Q: The target is a Tox-REase-2 domain-containing protein from Cyanophyceae.

Target sequence: MSESIENWIKALPKRSTPTYSQRYQFQIKYCGTEEIQVKDGGEQIWADGINTQTGELLEAKFVDNPTNSPYVSGSNIPPFIRTKIVNDVENEFRRYAAVINDPNTPVESLQVIVNIQEAVPFFENLLKKYNIQGHVVVRF

Starting nanobody, numbered sequentially along the chain: EVQLVESGGGLVQTGDSLRLSCAASGSTSGIDLMAWFRQAPGKQRELVARVESDGSINYADFAKVRFTISRDTAKQTVYLQMSSLRPEDTAVYYCAVLSDDSLYWGQGTQVTVSS

Structure prediction before any mutation:
């Protein structure tokens, strides 16, 4: 399993776009320093990381301000901005679903890593909506 | 993290023009949208205009004819050109920036239009 995933990763595009932002620092702390472009027949997405031992794709979602976050129920964000961010994230999860559910990829699940508990229900609902095996964890 | 510096507000007379500016600095590579909102006393904050990273522009109905939003992508600065100002345009005007799924607000700049 892990050696098959490691061989698969060798052929995939990788990128690193370092910044000083808290979002990027959170991402590299829990997902690694390189994003990996994973693919199936017709979809592709830049994953924040891959756990080669488990076949988990890794996605970090950092909430800077809970009072303005679309990922927090009841937050004070303008409706059109909430809609825009939610649509973008749903497209991301649709693409993750295509890759993970493709029997020809060695990756089998998605771990979503968030920095606040209040964001967990939003991402758990997305995993269910798009039929993605995986779970959400809170990290600080 | 994004810092916003607004300028250009002031006291003007009916029929005057003003140009508002909002410069974004800090971690600006992830800016997806820049916008102007306004809030008159006792009213809710409302969208005036927005510009997305792909160049798409949207105006509130009251702004379509008299206001123009523009963006200098090299400076990460958004402008609001306001023409034919009326007393009902009196408000605090706020710059907003969406970057990396985080929404940032400026401190606001007062525009007051006298008769």
């Amino acid at each position: 399993m892990s050696e098959s995933i490691e061989n698969w990763i060798k052929a995939l595009p990788k990128r690193s776009t370092p910044t000083y932002s808290q979002r990027y620092q959170f991402q590299i702390k829990y997902c690694g320093t390189e994003e990996i472009q994973v693919k199936d027949g017709g979809e592709q997405i830049w994953a924040d990381g891959i756990n080669t031992q488990t076949g988990e794709l890794l996605e970090a979602k950092f909430v800077d301000n809970p009072t303005n976050s679309p990922y927090v129920s009841g937050s004070n964000i303008p409706p059109f901005i909430r809609t825009k961010i939610v649509n973008d994230v749903e497209n991301e999860f649709r693409r993750y679903a295509a890759v993970i559910n493709d029997p020809n990829t060695p990756v089998e699940s998605l771990q979503v890593i968030v920095n606040i508990q209040e964001a967990v229900p939003f991402f758990e609902n997305l995993l269910k909506k798009y039929n993605i095996q995986g779970h959400v964890v809170v990290r600080f | 993290e994004v810092q916003l510096v607004e300028s250009g507000g002031g006291l003007v007379q009916t029929g005057d023009s003003l140009r508002l500016s909002c410069a974004a600095s800090g971690s600006t590579s992830g800016i997806d949208l820049m916008a102007w909102f306004r809030q008159a006393p006792g009213k809710q904050r409302e969208l005036v205009a927005r510009v997305e990273s792909d160049g798409s522009i949207n105006y509130a109905d009251f702004a379509k004819v008299r206001f123009t939003i523009s963006r200098d992508t090299a400076k990460q600065t958004v402008y609001l050109q306001m023409s034919s100002l009326r007393p009902e345009d009196t408000a605090v005007y706020y710059c907003a920036v969406l970057s990396d799924d985080s929404l940032y607000w400026g401190q606001g700049t007062q525009v007051t239009v006298s008769s």

A: Every structure and effect described here is computed rather than measured.

Q: Is any binding penalty predicted from the nanobody substitutions R50->Q and D100->P together?

A: Yes, a large one. Before the change, R50 in CDR2 rests against target F80, while D100 in CDR3 touches target R23 and hydrogen bonds to it through the backbone. Proline could distort that loop, but the variant has no reliable modelled pose, and neither substitution can be singled out.

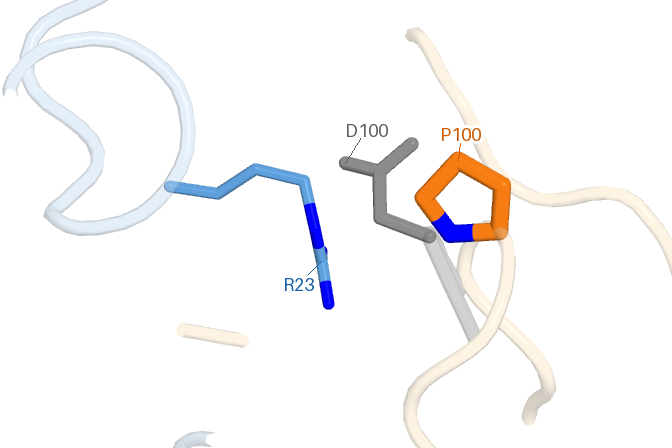
D100->P near target R23, with the old side chain gray, the new one orange and target residues blue. In every panel, a dashed line is a polar contact in that particular model; a bond that most other predictions lack is treated as absent in the text.

Q: Is the D101->Y variant a stronger or weaker predicted binder than the starting design?

A: Neither, about on par. This CDR3 aspartate forms a salt bridge with target R23, hydrogen bonds to Y71 and touches I85. Tyrosine keeps only I85 but hydrogen bonds to target E92, while binder L33 settles against target F80. The gains seem to offset the losses.

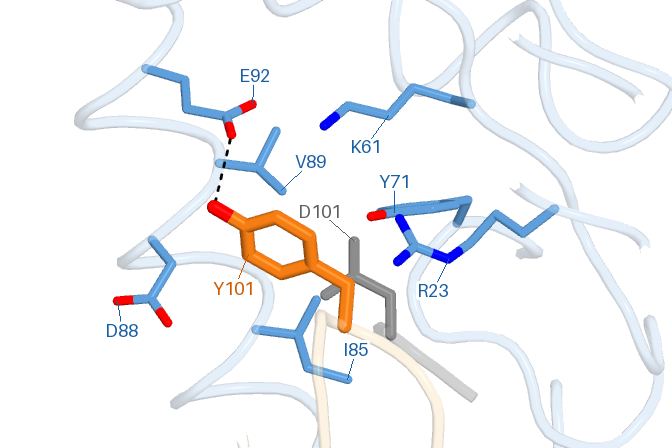
D101->Y with target R23, Y71, I85 and E92.

Q: Is combining L33->R with Y104->R likely to harm binding?

A: Yes, the predicted harm is severe. L33 in CDR1 only grazes target F80 and K84, and Y104 in CDR3 hydrogen bonds to target D64. With both arginines, no dependable pose emerges, so the cause stays unclear.

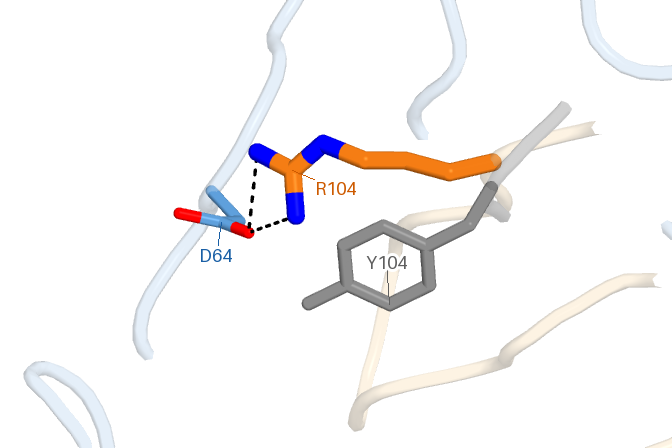
Y104->R beside target D64.

Q: Which better describes Y104->K alone: a stronger predicted binder or a weaker one?

A: Neither; it comes out about equivalent. Lysine turns the hydrogen bond with target D64 into a salt bridge, and binder S102 also bonds to D64. However, binder D101 loses its packing against target Y71 and nears the like-charged D88, which may cancel any benefit.

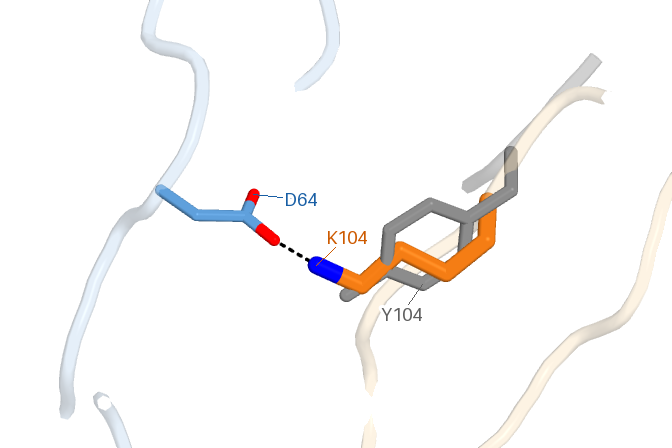
Y104->K beside target D64.

Q: I only have budget for variants expected to improve binding. Does D101->S qualify?

A: It doesn't; predicted binding is flat. Serine gives up the bonds to target R23 and Y71, merely brushing Y71, I85 and D88. Binder D100 and Y104 also lose their hydrogen bonds to the target. The contacts don't explain why this costs so little.

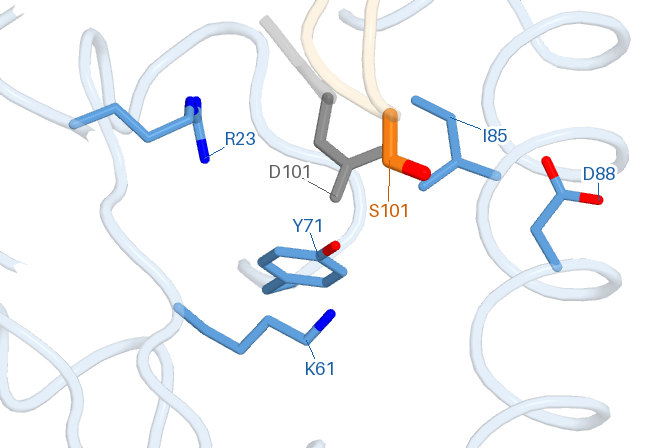
D101->S with target R23, Y71, I85 and D88.

Q: Is D32->H tolerated without loss of predicted affinity?

A: Yes, and predicted affinity improves greatly. The CDR1 aspartate forms a salt bridge with target K84 but also sits near the negative D88. Histidine, mostly uncharged, lies against K84 instead. Relief of that repulsion plausibly outweighs losing the bridge and a couple of CDR3 contacts. This becomes the best design so far.

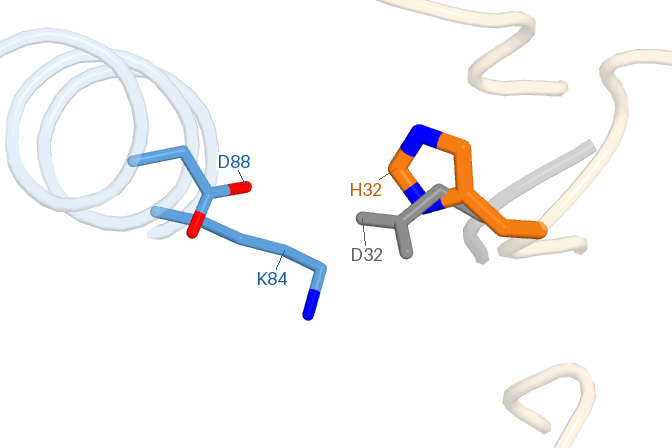
D32->H with target K84 and D88.

Q: Any predicted penalty from adding S27->T and D101->N to that design?

A: Yes, a heavy one. Position 27 in CDR1 only shifts from grazing target S21 to grazing T19. Asparagine at 101 trades the bonds to target R23 and Y71 for contact with I85. Binder E1 also loses its hydrogen bond to target Q22, and binder L98 leaves target K84. Either substitution could be responsible.

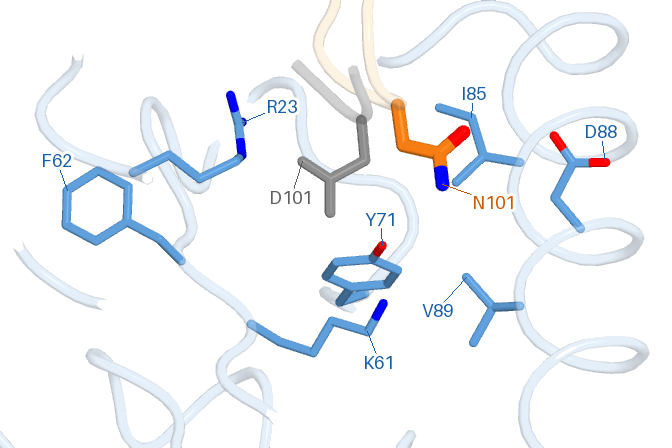
D101->N with target R23, Y71 and I85.

Q: Is L103->E modelled as stronger or weaker than the best design so far?

A: Much weaker. This CDR3 leucine lies against target N68 and I81, with a backbone hydrogen bond to N68. Glutamate yields no trustworthy pose, probably because a charge is costly to bury against a greasy side chain like I81.

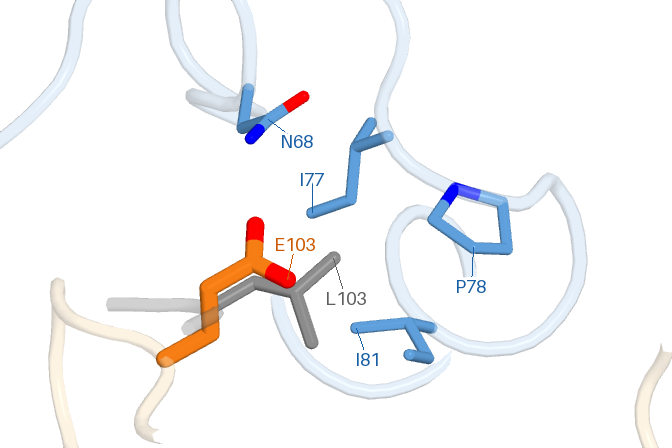
L103->E with target N68, I77, P78 and I81.

Q: Is S27->I with D101->P likely to be harmful?

A: Yes, likely very harmful. Isoleucine swaps a faint touch on target S21 for no stable contact. Proline rests against target R23 and Y71 but cannot make aspartate's bonds to them. Binder D100 nears the like-charged target D88, and binder E1 again loses its bond to target Q22. The two substitutions' effects can't be separated.

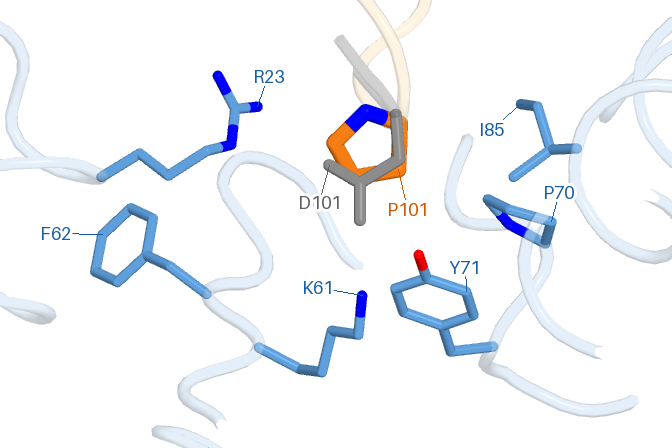
D101->P with target R23, Y71 and I85.

Q: Which better describes D101->G by itself: stronger or weaker in the predictions?

A: Far weaker. Glycine removes the side chain that bonds to target R23 and Y71, and no convincing pose remains. Since serine lost those bonds harmlessly in the starting design, added loop flexibility may be the problem, or the position may matter more alongside binder H32.

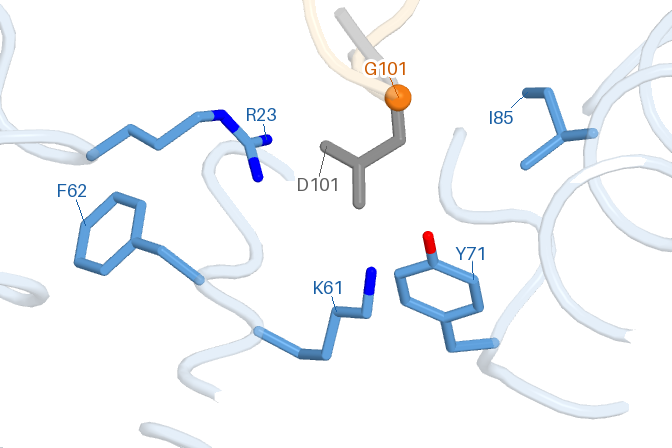
D101->G with target R23, Y71 and I85.

Q: On a budget for predicted improvements only, does E52->W qualify?

A: It qualifies; predicted binding goes up. The CDR2 glutamate's salt bridge with target K84 gives way to tryptophan packing against both F80 and K84. Binder L33 and L98 lose contact with K84, but L33 gains target F80 and I81. A broad ring seems to suit this helix, covering the phenylalanine and the lysine's hydrocarbon stem. W52 joins H32 in the best design so far.

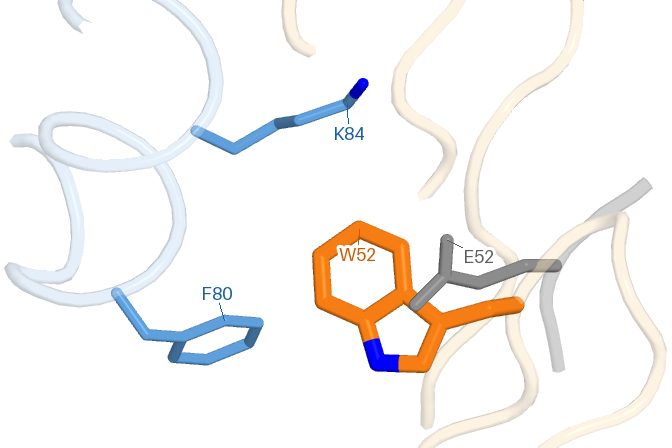
E52->W with target F80 and K84.

Q: Is D100->Y tolerated without loss of modelled affinity?

A: Yes, with modelled affinity about unchanged. The aspartate now scarcely reaches target R23, whereas tyrosine lies against it. Aromatic rings often pair well with arginine, but this contact apparently adds too little, and D100 stays.

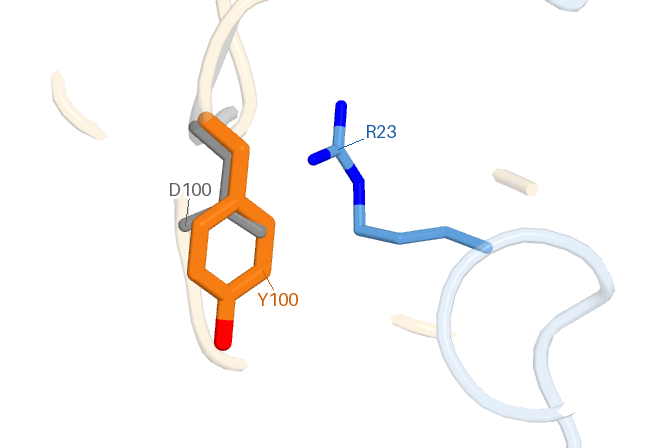
D100->Y beside target R23.

Q: Any predicted penalty from H32->D together with W52->L?

A: Yes, a steep one. Aspartate gives up histidine's contact with target K84 and brings a negative charge back near D88. Leucine keeps K84 but misses F80. Binder L33 also loses target I81, and binder D101 its salt bridge with target R23. Both substitutions may contribute.

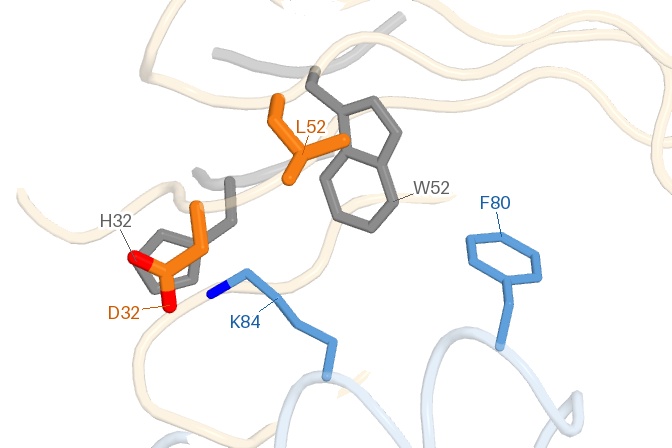
H32->D and W52->L with target F80 and K84.

Q: Is H32->E alone a stronger or weaker predicted binder than the best design so far?

A: Much weaker. Glutamate replaces packing on target K84 with a salt bridge, but it too lies near D88. Binder D101 again loses its bridge to target R23, along with its packing on Y71. Every acid tried at 32 fares poorly against histidine, which suggests that repulsion from D88 outweighs attraction to K84.

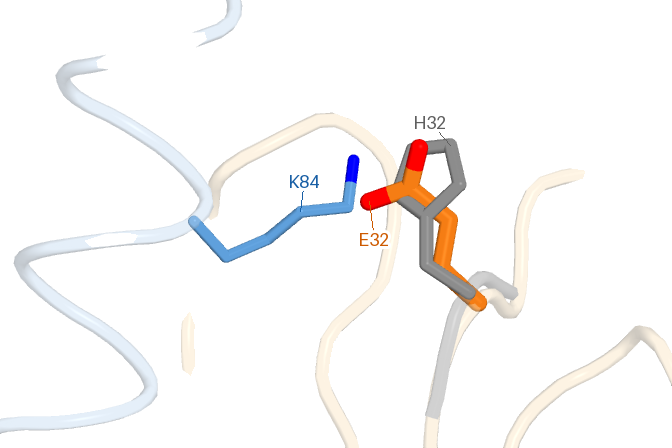
H32->E beside target K84.

Q: Is D100->W with S102->N likely to harm binding?

A: No, it is likely beneficial. Tryptophan lies against target R23, which aspartate hardly reached. Nearby in CDR3, serine's hydrogen bond to R23 is replaced by asparagine's bonds to the backbone of target F62 and D64, an amide being well suited to an exposed loop backbone. Binder E1 gains a bond to target D64 and binder S27 meets target S21, though binder D101 loses its salt bridge. Neither substitution is tested alone, so the credit is shared, and both enter the best design so far.

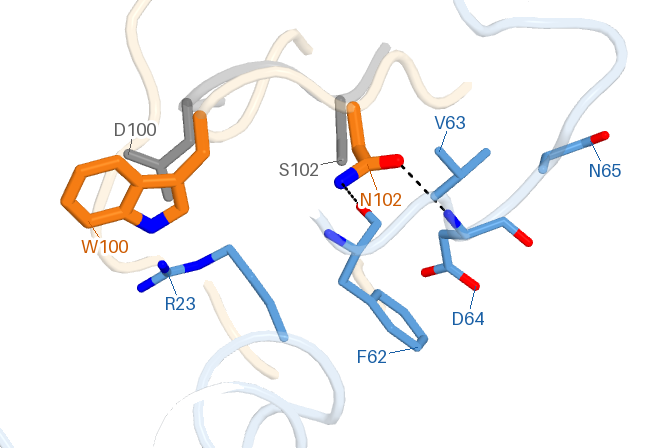
D100->W and S102->N with target R23, F62 and D64.

Q: Which better describes adding R50->Y and D101->Y: a stronger predicted binder or a weaker one?

A: A far weaker one. Tyrosine at 50 touches target F80, as arginine did. Tyrosine at 101 leaves target Y71 for I85, D88 and V89, and hydrogen bonds to E92. Meanwhile, binder L33 loses target F80 and I81, and binder S27 loses target S21. D101->Y was neutral in the starting design, so the cause could be R50->Y, the changed surroundings or both.

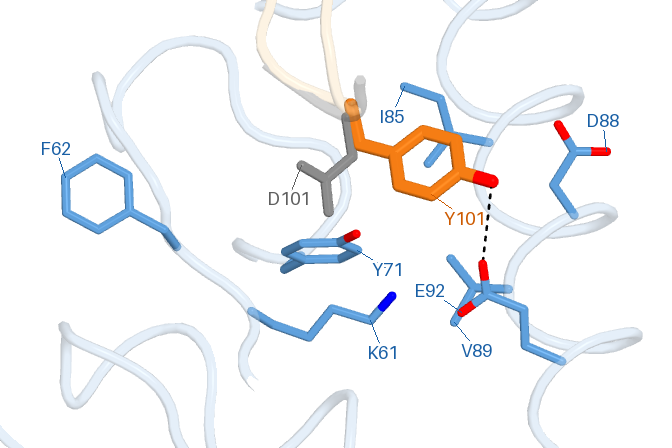
D101->Y with target Y71, I85, D88, V89 and E92.

Q: Which design is best overall?

A: The one carrying D32->H, E52->W, D100->W and S102->N, predicted to bind far better than the start, with a confidently modelled interface.

Final sequence: EVQLVESGGGLVQTGDSLRLSCAASGSTSGIHLMAWFRQAPGKQRELVARVWSDGSINYADFAKVRFTISRDTAKQTVYLQMSSLRPEDTAVYYCAVLSWDNLYWGQGTQVTVSS

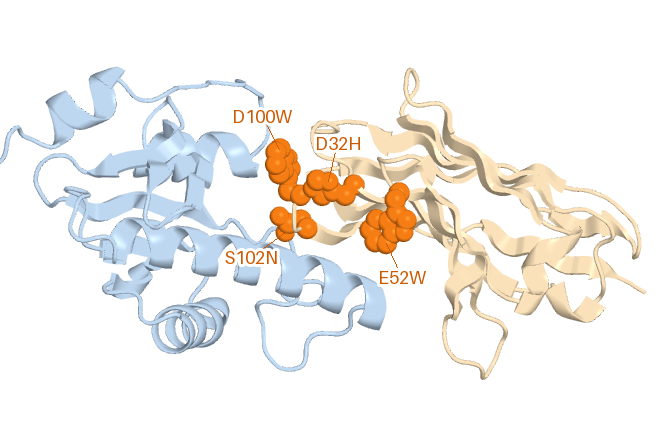
The final complex, with the target pale blue, the binder pale orange and the changed side chains as orange spheres.

Q: What does this target want from a binder?

A: The predictions favor hydrophobic cover over target P78, F80, I81 and I85, supplied by binder L33, F37, L47, W52, L98, L103 and W105, with R50 also against F80. Near target K84, they prefer histidine at 32 and tryptophan at 52 to salt-bridging acids.

On the polar side, they favor W100 against target R23 paired with N102 bonding to the target backbone at F62 and D64. Binder D101 hydrogen bonds to target Y71, binder E1 to the backbone of target Q22, and binder Y104 to target D64, where lysine did about as well in the starting design.

They disfavor an acid at binder position 32, glutamate at 103 and glycine at 101. Both variants altering R50 and both introducing a CDR3 proline also fare badly, although each carries a second substitution.